Antibody design against a bacterial Rieske domain-containing protein

The binder, an antibody Fv, covers a patch of strands and loops on a bacterial Rieske domain-containing protein. The strands expose phenylalanine, leucine and isoleucine beside a lysine, and the surrounding loops add histidines, glutamines and further nonpolar side chains. Every structure and outcome here is a computational prediction, and none comes from an assay.

Target sequence: MKFLCDINALQNDSVVCAIGFSKNAKQYIVISQGKRIFVYRNRCPHLNKTLNPQDQQLLDLHNNFIFCANHSALFTIDQGLCIKGPCTGQYLQKVASKVVGQQLLIDS

Starting design: VH: QVQLVQSGAEVKKPGSSVKVSCKASGGIFKKQSNALSWVRQAPGQGLEWMGGIFNRDGAANYAQKFQGRVTITADESTSTAYMELSSLRSEDTAVYYCARKFFLTDGHVWGQGTTVTVSS VL: DIQMTQSPSSVSTSVGDRVTITCRASQDIIAFLAWYQQKPGKAPKLLIYDAKYLKSGVPSRFSGSGSGTDFTLTISTLQPEDFATYYCQQDGSDIYTFGGGTKVDIK

Here is the predicted structure of the unmutated complex.
């Protein structure tokens, strides 16, 4: 597993685009909700583009769903399931993750 | 705040087409994720959603009732959306609105409406 | 297309009354429902989005509730400026749909 980010960056029910070791600074979406952490690849299942190509918010106005700016699609936070938009029924690619000490590690 | 300014009223004969424009200050999709819809209202009747565009690169979506007669397009370089309705009938006499929903705010903006009258 | 059945089609009522308007969707739309107010000769005005959230600037006497297929708009204490026609709209699919409208008139 690789280091992705420090969990201190994830406080207060937040979403962060985490940086991989490439020029694409937005390879992963990390969502903290309560004490749970969800990690997905930052790729829209329909278009193979990042969900936020112009640095748009990755959560809807009320932090209930993951938002894709390409089609205004909504995904569930806990499953990555598209529930609104042209990719309804499709999933974000889930990334296996664990917390070790203060570090969030992923299986890239 | 963003405004939507529509083209002026039109009088049309049955069988012709009408093309209504909607200029969106600040661009249609430029800095904010939003949907742009066309909605009509015949005299004394309810609101009727015709179709919309939800992103810059996507095709328009149309209500089943208007499939084959309506074409919705957007020109980001002029910040203008268009709705074209073909094969007009007297029943198409209505006020036509463009409306803009912002997905990352609670912003909703409606154009002033364009009256289209279809008469012989 | 998802059909929205709105009721009642009209209501005669008085200032100060509680008014309840319902919409039923032909399929599950989760909470993706908006409520609009329209006065004659004017474009509709958004009151409530995503079933329950008040648009900024809308008075708190308006409230929305429901999820799935059944939704309710409530005006707790009707004011003179609330005589209007009200529409629900689902936006849970790529094809939006309005309800038939509810005209709220003075008794």
């Amino acid at each position: 597993m690789k280091f992705l980010c420090d969990i201190n960056a994830l406080q207060n029910d937040s979403v962060v685009c985490a940086i991989g070791f490439s020029k694409n600074a937005k390879q992963y979406i990390v969502i903290s909700q309560g004490k749970r952490i969800f990690v997905y690849r930052n790729r829209c299942p329909h278009l193979n583009k990042t969900l936020n190509p112009q640095d748009q918010q990755l959560l809807d106005l009320h932090n209930n769903f993951i938002f894709c700016a390409n089609h205004s699609a909504l995904f569930t936070i806990d499953q990555g399931l598209c529930i609104k938009g042209p990719c309804t029924g499709q999933y974000l690619q889930k990334v296996a993750s664990k917390v070790v000490g203060q570090q969030l590690l992923i299986d890239s | 705040q963003v405004q939507l300014v529509q083209s002026g009223a039109e009088v049309k004969k049955p069988g012709s087409s009408v093309k209504v424009s909607c200029k969106a200050s600040g661009g249609i999709f430029k800095k904010q994720s939003n949907a742009l819809s066309w909605v009509r209202q015949a005299p004394g009747q309810g609101l009727e959603w015709m179709g919309g565009i939800f992103n810059r690169d996507g095709a328009a979506n149309y209500a089943q009732k208007f499939q084959g007669r309506v074409t919705i397009t957007a020109d980001e370089s002029t910040s203008t959306a268009y709705m074209e309705l073909s094969s007009l009938r007297s029943e198409d006499t209505a006020v036509y609105y463009c409306a803009r929903k912002f997905f990352l705010t609670d912003g909703h903006v409606w154009g002033q409406g364009t009256t289209v009258t279809v008469s012989s | 297309d998802i059909q929205m059945t709105q009721s009642p089609s009209s209501v005669s009522t008085s200032v100060g009354d509680r008014v309840t308007i319902t919409c039923r969707a032909s399929q599950d739309i989760i909470a993706f429902l908006a409520w609009y107010q329209q006065k004659p000769g004017k474009a509709p005005k958004l009151l409530i989005y995503d079933a329950k959230y008040l648009k900024s600037g809308v008075p708190s006497r308006f409230s929305g509730s429901g999820s799935g297929t059944d939704f309710t708009l409530t005006i707790s204490t009707l004011q003179p400026e609330d005589f209007a026609t009200y529409y629900c709209q689902q936006d849970g699919s790529d094809i939006y749909t309005f309800g038939g409208g509810t005209k709220v008139d003075i008794k």

Numbering is sequential along each chain and follows no antibody scheme.

Round 1. Consider heavy-chain Lys30 to Asn with light-chain Phe32 to Leu, which is predicted to bind far worse than the starting design. No reliable pose emerges. Lys30 has no steady target contact, whereas Phe32, in CDR-L1, rests against target Phe65, Leu74, Ile83 and Lys84. Losing a ring that fits this largely nonpolar patch is the likelier cause, though neither replacement is tested alone.

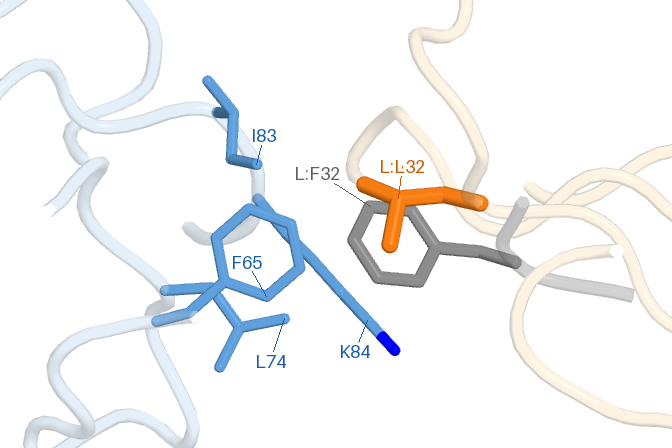
Light-chain Phe32 to Leu beside target Phe65, Leu74, Ile83 and Lys84, with the old side chain gray, the new one orange and target residues blue. These views use one predicted model apiece and draw its polar contacts as dashes; the discussion ignores those that don't recur across predictions.

Round 2. I'd call heavy-chain Lys30 to Phe with heavy-chain Asp106 to Leu a loser by a wide margin in predicted binding. Both exchange a charge for a hydrophobic group, and the binder can no longer be placed with confidence. Beforehand, Lys30 has no steady partner and Asp106, in CDR-H3, only grazes target Leu61, so the contacts do not explain the loss.

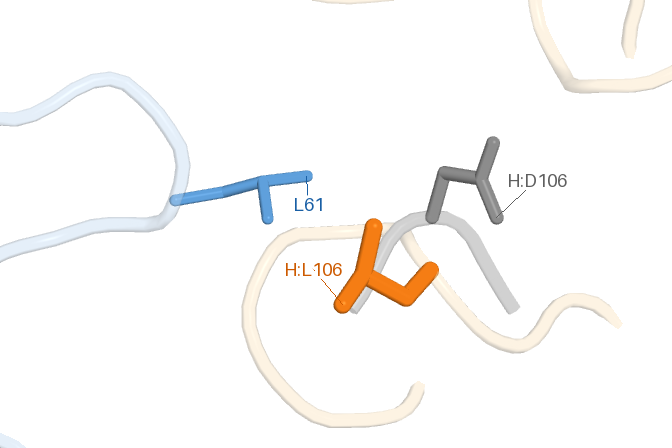
Overlay of heavy-chain Asp106 to Leu beside target Leu61.

Round 3. With heavy-chain Ser33 to Leu, heavy-chain Phe103 to Leu and light-chain Phe32 to Val, the binder likely ranks far below the running best. Ser33 and Phe103 both lie against target Phe67, and Phe103 also meets target Ser72. The variant has no dependable pose. Removing aromatic rings from both chains while enlarging a small contact residue plausibly spoils the fit in several places.

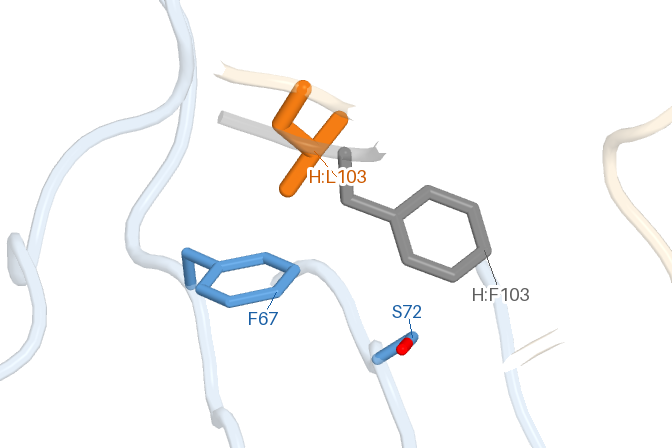
Overlay of heavy-chain Phe103 to Leu beside target Phe67 and Ser72.

Round 4. Predicted affinity following light-chain Asp91 to Asn and Asp94 to Glu, both in CDR-L3, turns out higher. Asn91 keeps the backbone hydrogen bond to target Lys84 and trades the salt bridge with that lysine for a hydrogen bond. Glu94, longer by a methylene, keeps the contact with target Gly85 and also reaches Pro86. The added reach may help, but the credit cannot be divided. Both replacements enter the running best.

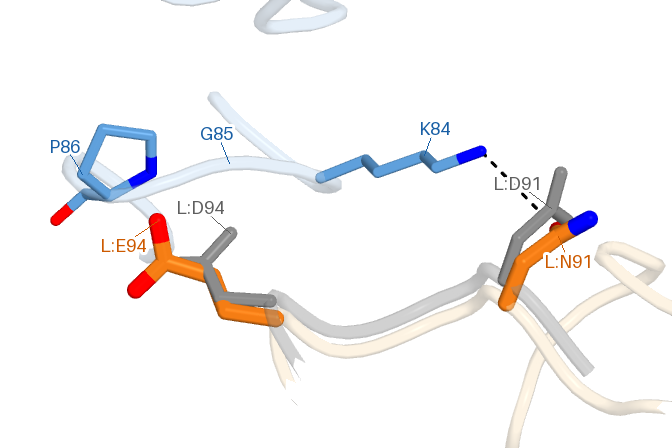
Light-chain Asp94 to Glu and Asp91 to Asn beside target Lys84, Gly85 and Pro86.

Round 5. Consider heavy-chain Phe54 to Thr with light-chain Tyr49 to Ile, which sharply worsens modelled binding. Phe54, in CDR-H2, makes a backbone hydrogen bond to target Ser72. The framework residue Tyr49 leans on target Leu61 and His62 and hydrogen-bonds to the histidine. An isoleucine side chain cannot make that bond, and both new residues put a branch where a flat ring fits, which may be why the pose becomes uncertain.

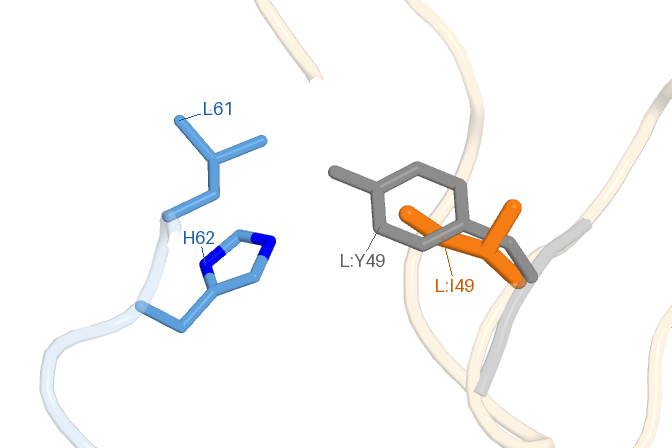
Overlay of light-chain Tyr49 to Ile beside target Leu61 and His62.

Round 6. I'd call heavy-chain Leu104 to Ile with light-chain Phe32 to Trp a heavy loser for predicted binding. Leu104, in CDR-H3, sits on target Phe67, and Phe32 covers the patch around target Leu74. Both replacements stay hydrophobic, yet no convincing complex forms. Shape may matter here, since isoleucine branches closer to the backbone and tryptophan needs more room.

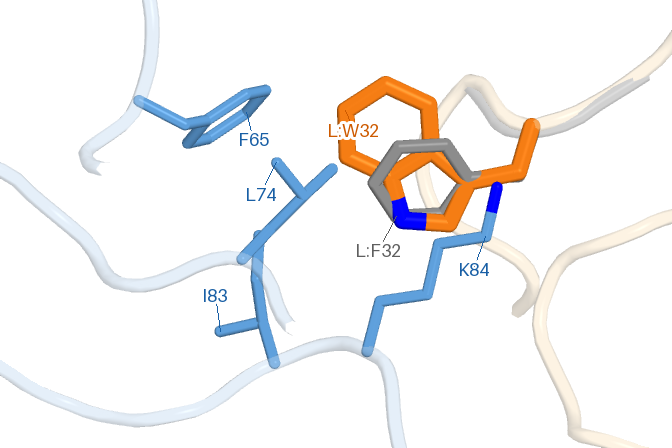
Overlay of light-chain Phe32 to Trp beside target Phe65, Leu74, Ile83 and Lys84.

Round 7. With light-chain Tyr53 to His and Asn91 to Ser, the binder likely ranks below the running best. In CDR-L2, His53 stays against target His62 and hydrogen-bonds to it, but drops the tyrosine's bond to target Asn64. The shorter Ser91 keeps only the backbone bond to target Lys84. Light-chain Asp50 gains packing and a hydrogen bond with target His62, while light-chain Tyr49 loses its bond there. The new contacts apparently do not repay the lost ones.

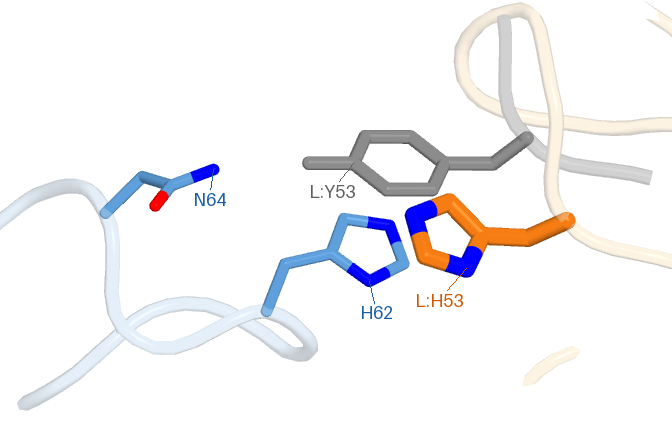
Light-chain Tyr53 to His beside target His62 and Asn64.

Round 8. Computed affinity following heavy-chain Asn55 to Tyr and Asp106 to Leu turns out lower. Asn55 rests on target His71 and Asp106 brushes target Leu61, but neither successor holds a steady contact, and the pose shifts. Heavy-chain Gln32 now meets target Gln56, and heavy-chain Phe54 and Asp57 engage target His71. However, heavy-chain Ser33 and Leu104 leave target Phe67, and heavy-chain Phe103 leaves target Ser72. That lost packing probably outweighs the gains.

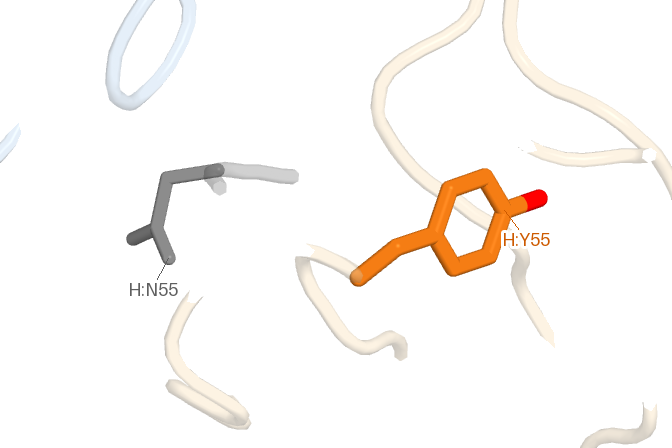
Overlay of heavy-chain Asn55 to Tyr, with no target residue near enough to draw.

Round 9. Consider heavy-chain Phe103 to Ile with light-chain Tyr53 to Asp, which is expected to weaken binding greatly. The original rings contact target Phe67 and Ser72 from the heavy chain, and target His62 and Asn64 from the light chain. No trustworthy pose remains, perhaps because the smaller side chains cannot cover the same surface.

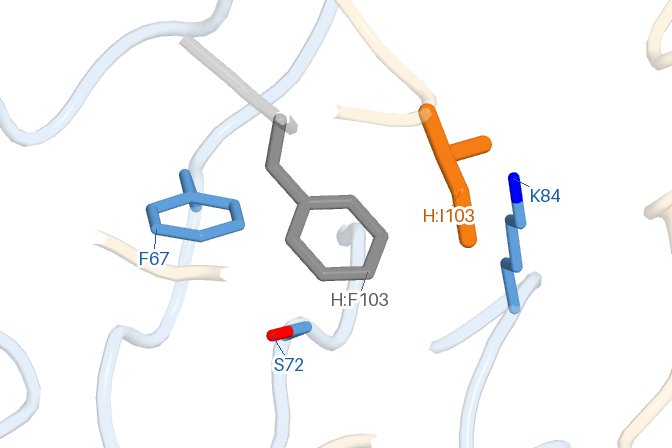
Overlay of heavy-chain Phe103 to Ile beside target Phe67, Ser72 and Lys84.

Round 10. I'd call heavy-chain Leu104 to Val with heavy-chain Thr105 to Tyr a large setback for modelled binding. Valine may fall short of target Phe67, which leucine reaches, and tyrosine adds bulk where threonine only skims target Leu61. Either could disturb CDR-H3, and the variant's placement is too uncertain to tell.

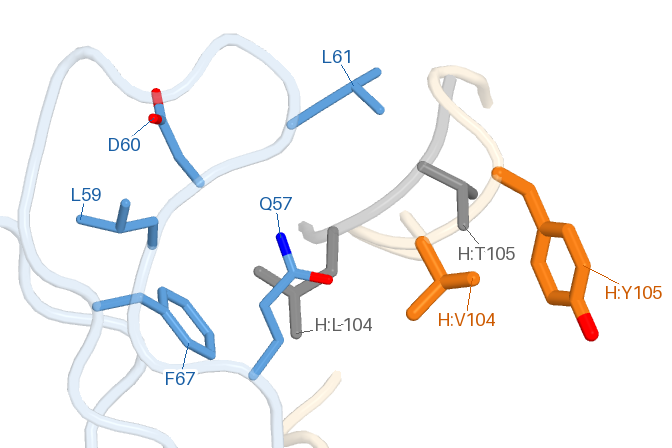
Overlay of heavy-chain Leu104 to Val and Thr105 to Tyr beside target Gln57, Leu59, Asp60, Leu61 and Phe67.

Round 11. With heavy-chain Leu104 to Lys and light-chain Phe32 to Tyr, the binder likely ranks far below the running best. Its pose is unresolved, but the old arrangement would put a charge by target Phe67 and a hydroxyl by the patch around target Leu74 and Ile83. Burying polar groups without partners is costly, so either replacement could be responsible.

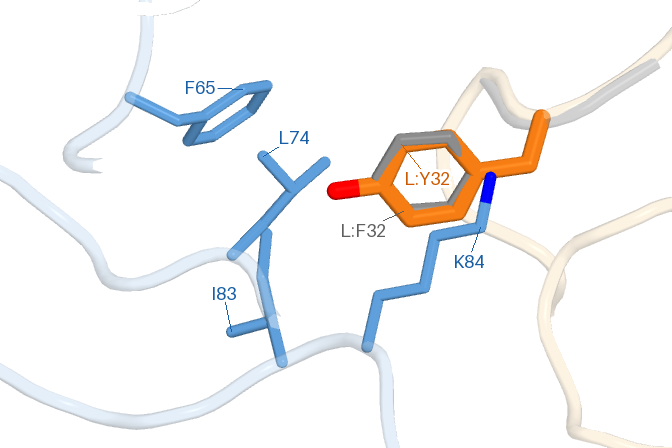
Overlay of light-chain Phe32 to Tyr beside target Phe65, Leu74, Ile83 and Lys84.

Round 12. Predicted affinity following light-chain Phe32 to Met and Gly92 to Lys turns out far lower, with no credible pose. Flexible methionine lacks the flat face that phenylalanine presents to the target's nonpolar patch. Lysine adds a long, charged side chain where glycine lightly touches target Ile83 and Lys84. This round alone cannot separate the effects.

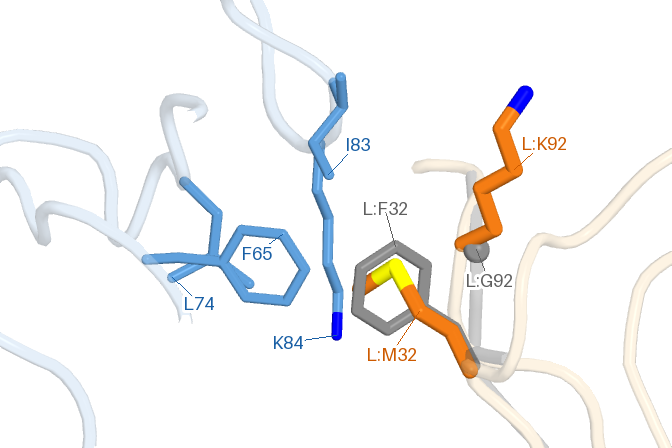
Overlay of light-chain Phe32 to Met and Gly92 to Lys beside target Phe65, Leu74, Ile83 and Lys84.

Round 13. Consider heavy-chain Arg56 to Met with light-chain Gly92 to Lys, which improves predicted binding. Met56, in CDR-H2, loses the arginine's main-chain hydrogen bond with target Asn70 and finds no steady partner. Lys92 extends the faint contact with target Ile83 and Lys84 to Gly85 and Thr88, while light-chain Glu94 comes off target Gly85. These contacts do not explain the gain, but the tolerance of Lys92 points to Met32 as the trouble in round 12. Both replacements are carried forward.

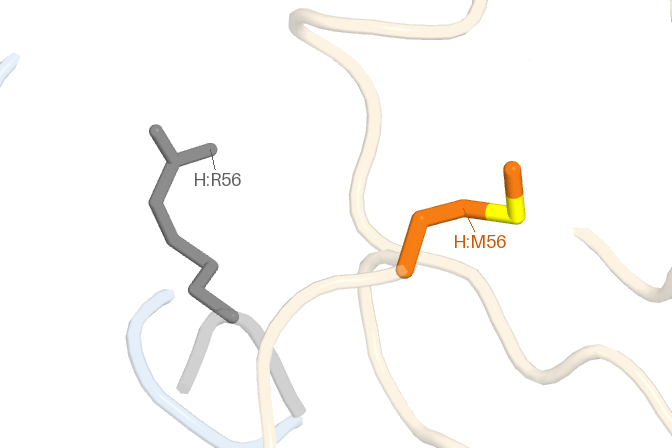
Overlay of heavy-chain Arg56 to Met, with no target residue near enough to draw.

Round 14. I'd call heavy-chain Leu104 to Phe with light-chain Lys92 to Asp a major loser for computed binding. Leu104 here fits against target Gln57 and Phe67, where a rigid ring may be too large. Asp92 reverses the charge at a position only loosely in touch with the target. Without a settled pose, the cause stays open.

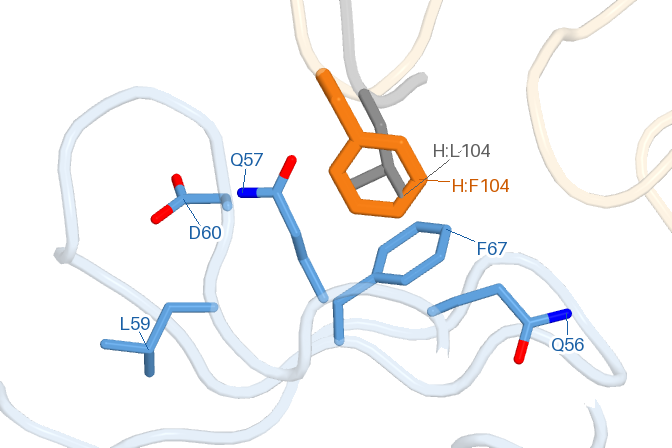
Heavy-chain Leu104 to Phe beside target Gln56, Gln57, Leu59, Asp60 and Phe67.

Round 15. With heavy-chain Phe29 to Asp, Phe54 to Tyr and Met56 to Leu, the binder likely ranks above the running best. Position 29 has no steady contact before or after, Tyr54 keeps a ring on target His71, and Leu56 newly meets target Ala69. Heavy-chain Lys31 and Ser33 gain backbone hydrogen bonds to target Gln56, and Ser33 also reaches target Ala69. Light-chain Phe32 leaves target Phe65, and light-chain Tyr49 and Tyr53 lose their bonds to target His62 and Asn64. Closer heavy-chain seating seems to outweigh those losses, and all three replacements are kept.

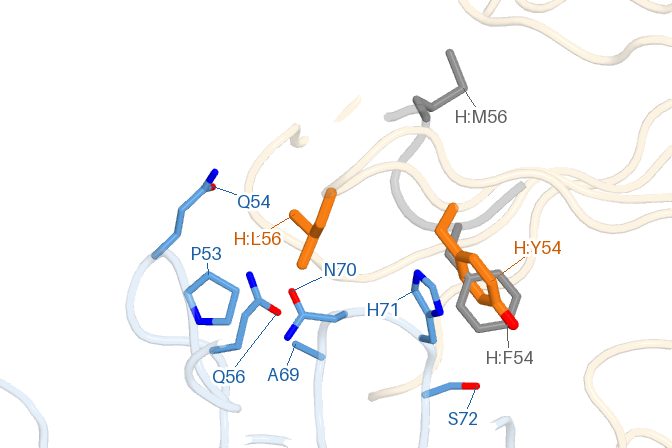
Overlay of heavy-chain Met56 to Leu and Phe54 to Tyr beside target residues including Gln56, Ala69, Asn70 and His71.

Round 16. Modelled affinity following heavy-chain Thr105 to Tyr and light-chain Glu94 to Gln turns out far lower, and the pose is unreliable. In the running best, Glu94 hydrogen-bonds to target His71 and lies along target Gly85 and Pro86. Glutamine keeps that length but removes the charge. Tyr105, enlarging a residue that just grazes target Leu61, also appears in round 10, so it is suspect, though never isolated.

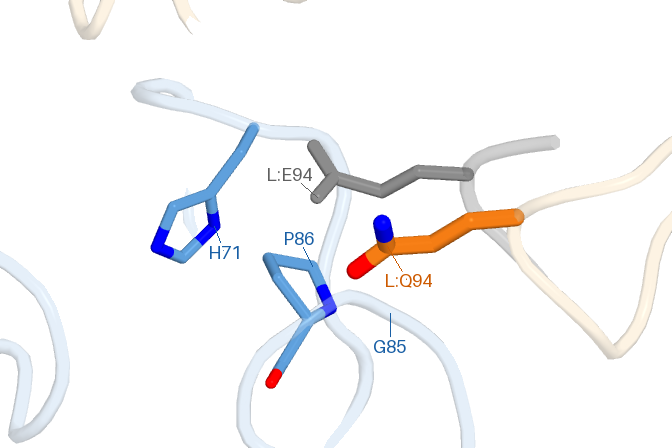
Light-chain Glu94 to Gln beside target His71, Gly85 and Pro86.

The overall best is the design from round 15, predicted to bind far better than the start and with a confidently modelled interface. It carries heavy-chain Asp29, Tyr54 and Leu56, and light-chain Asn91, Lys92 and Glu94.

Final design: VH: QVQLVQSGAEVKKPGSSVKVSCKASGGIDKKQSNALSWVRQAPGQGLEWMGGIYNLDGAANYAQKFQGRVTITADESTSTAYMELSSLRSEDTAVYYCARKFFLTDGHVWGQGTTVTVSS VL: DIQMTQSPSSVSTSVGDRVTITCRASQDIIAFLAWYQQKPGKAPKLLIYDAKYLKSGVPSRFSGSGSGTDFTLTISTLQPEDFATYYCQQNKSEIYTFGGGTKVDIK

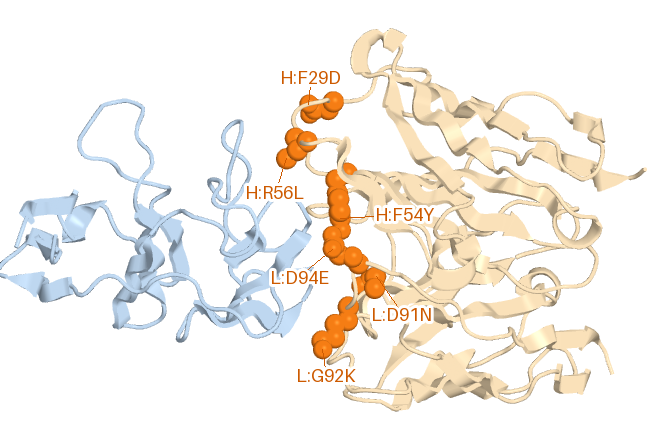
The whole final complex, with the target pale blue, the binder pale orange and the side chains that differ from the start as orange spheres.

The predictions favor a closely fitted hydrophobic core: light-chain Phe32 on target Leu74, Ile83 and Lys84, and heavy-chain Phe103, Leu104 and a small Ser33 around target Phe67. Every variant touching this core fares far worse, even with conservative replacements, although each carries more than one change. They also favor keeping light-chain Tyr49 and Tyr53 against target His62.

The predicted gains come from replacements around that core. The favored CDR-H2 has an aromatic residue at 54 on target His71, leucine at 56 on target Ala69, and Asp57 pairing with target Lys49 and His71. The favored CDR-L3 combines Asn91, a Lys92 whose backbone bonds to target Gly85, and a glutamate at 94 long enough to reach target His71 and Pro86. The predictions argue against resizing the core or making it polar, replacing interface rings with smaller side chains, and, less certainly, placing tyrosine at heavy-chain 105 or leucine at heavy-chain 106.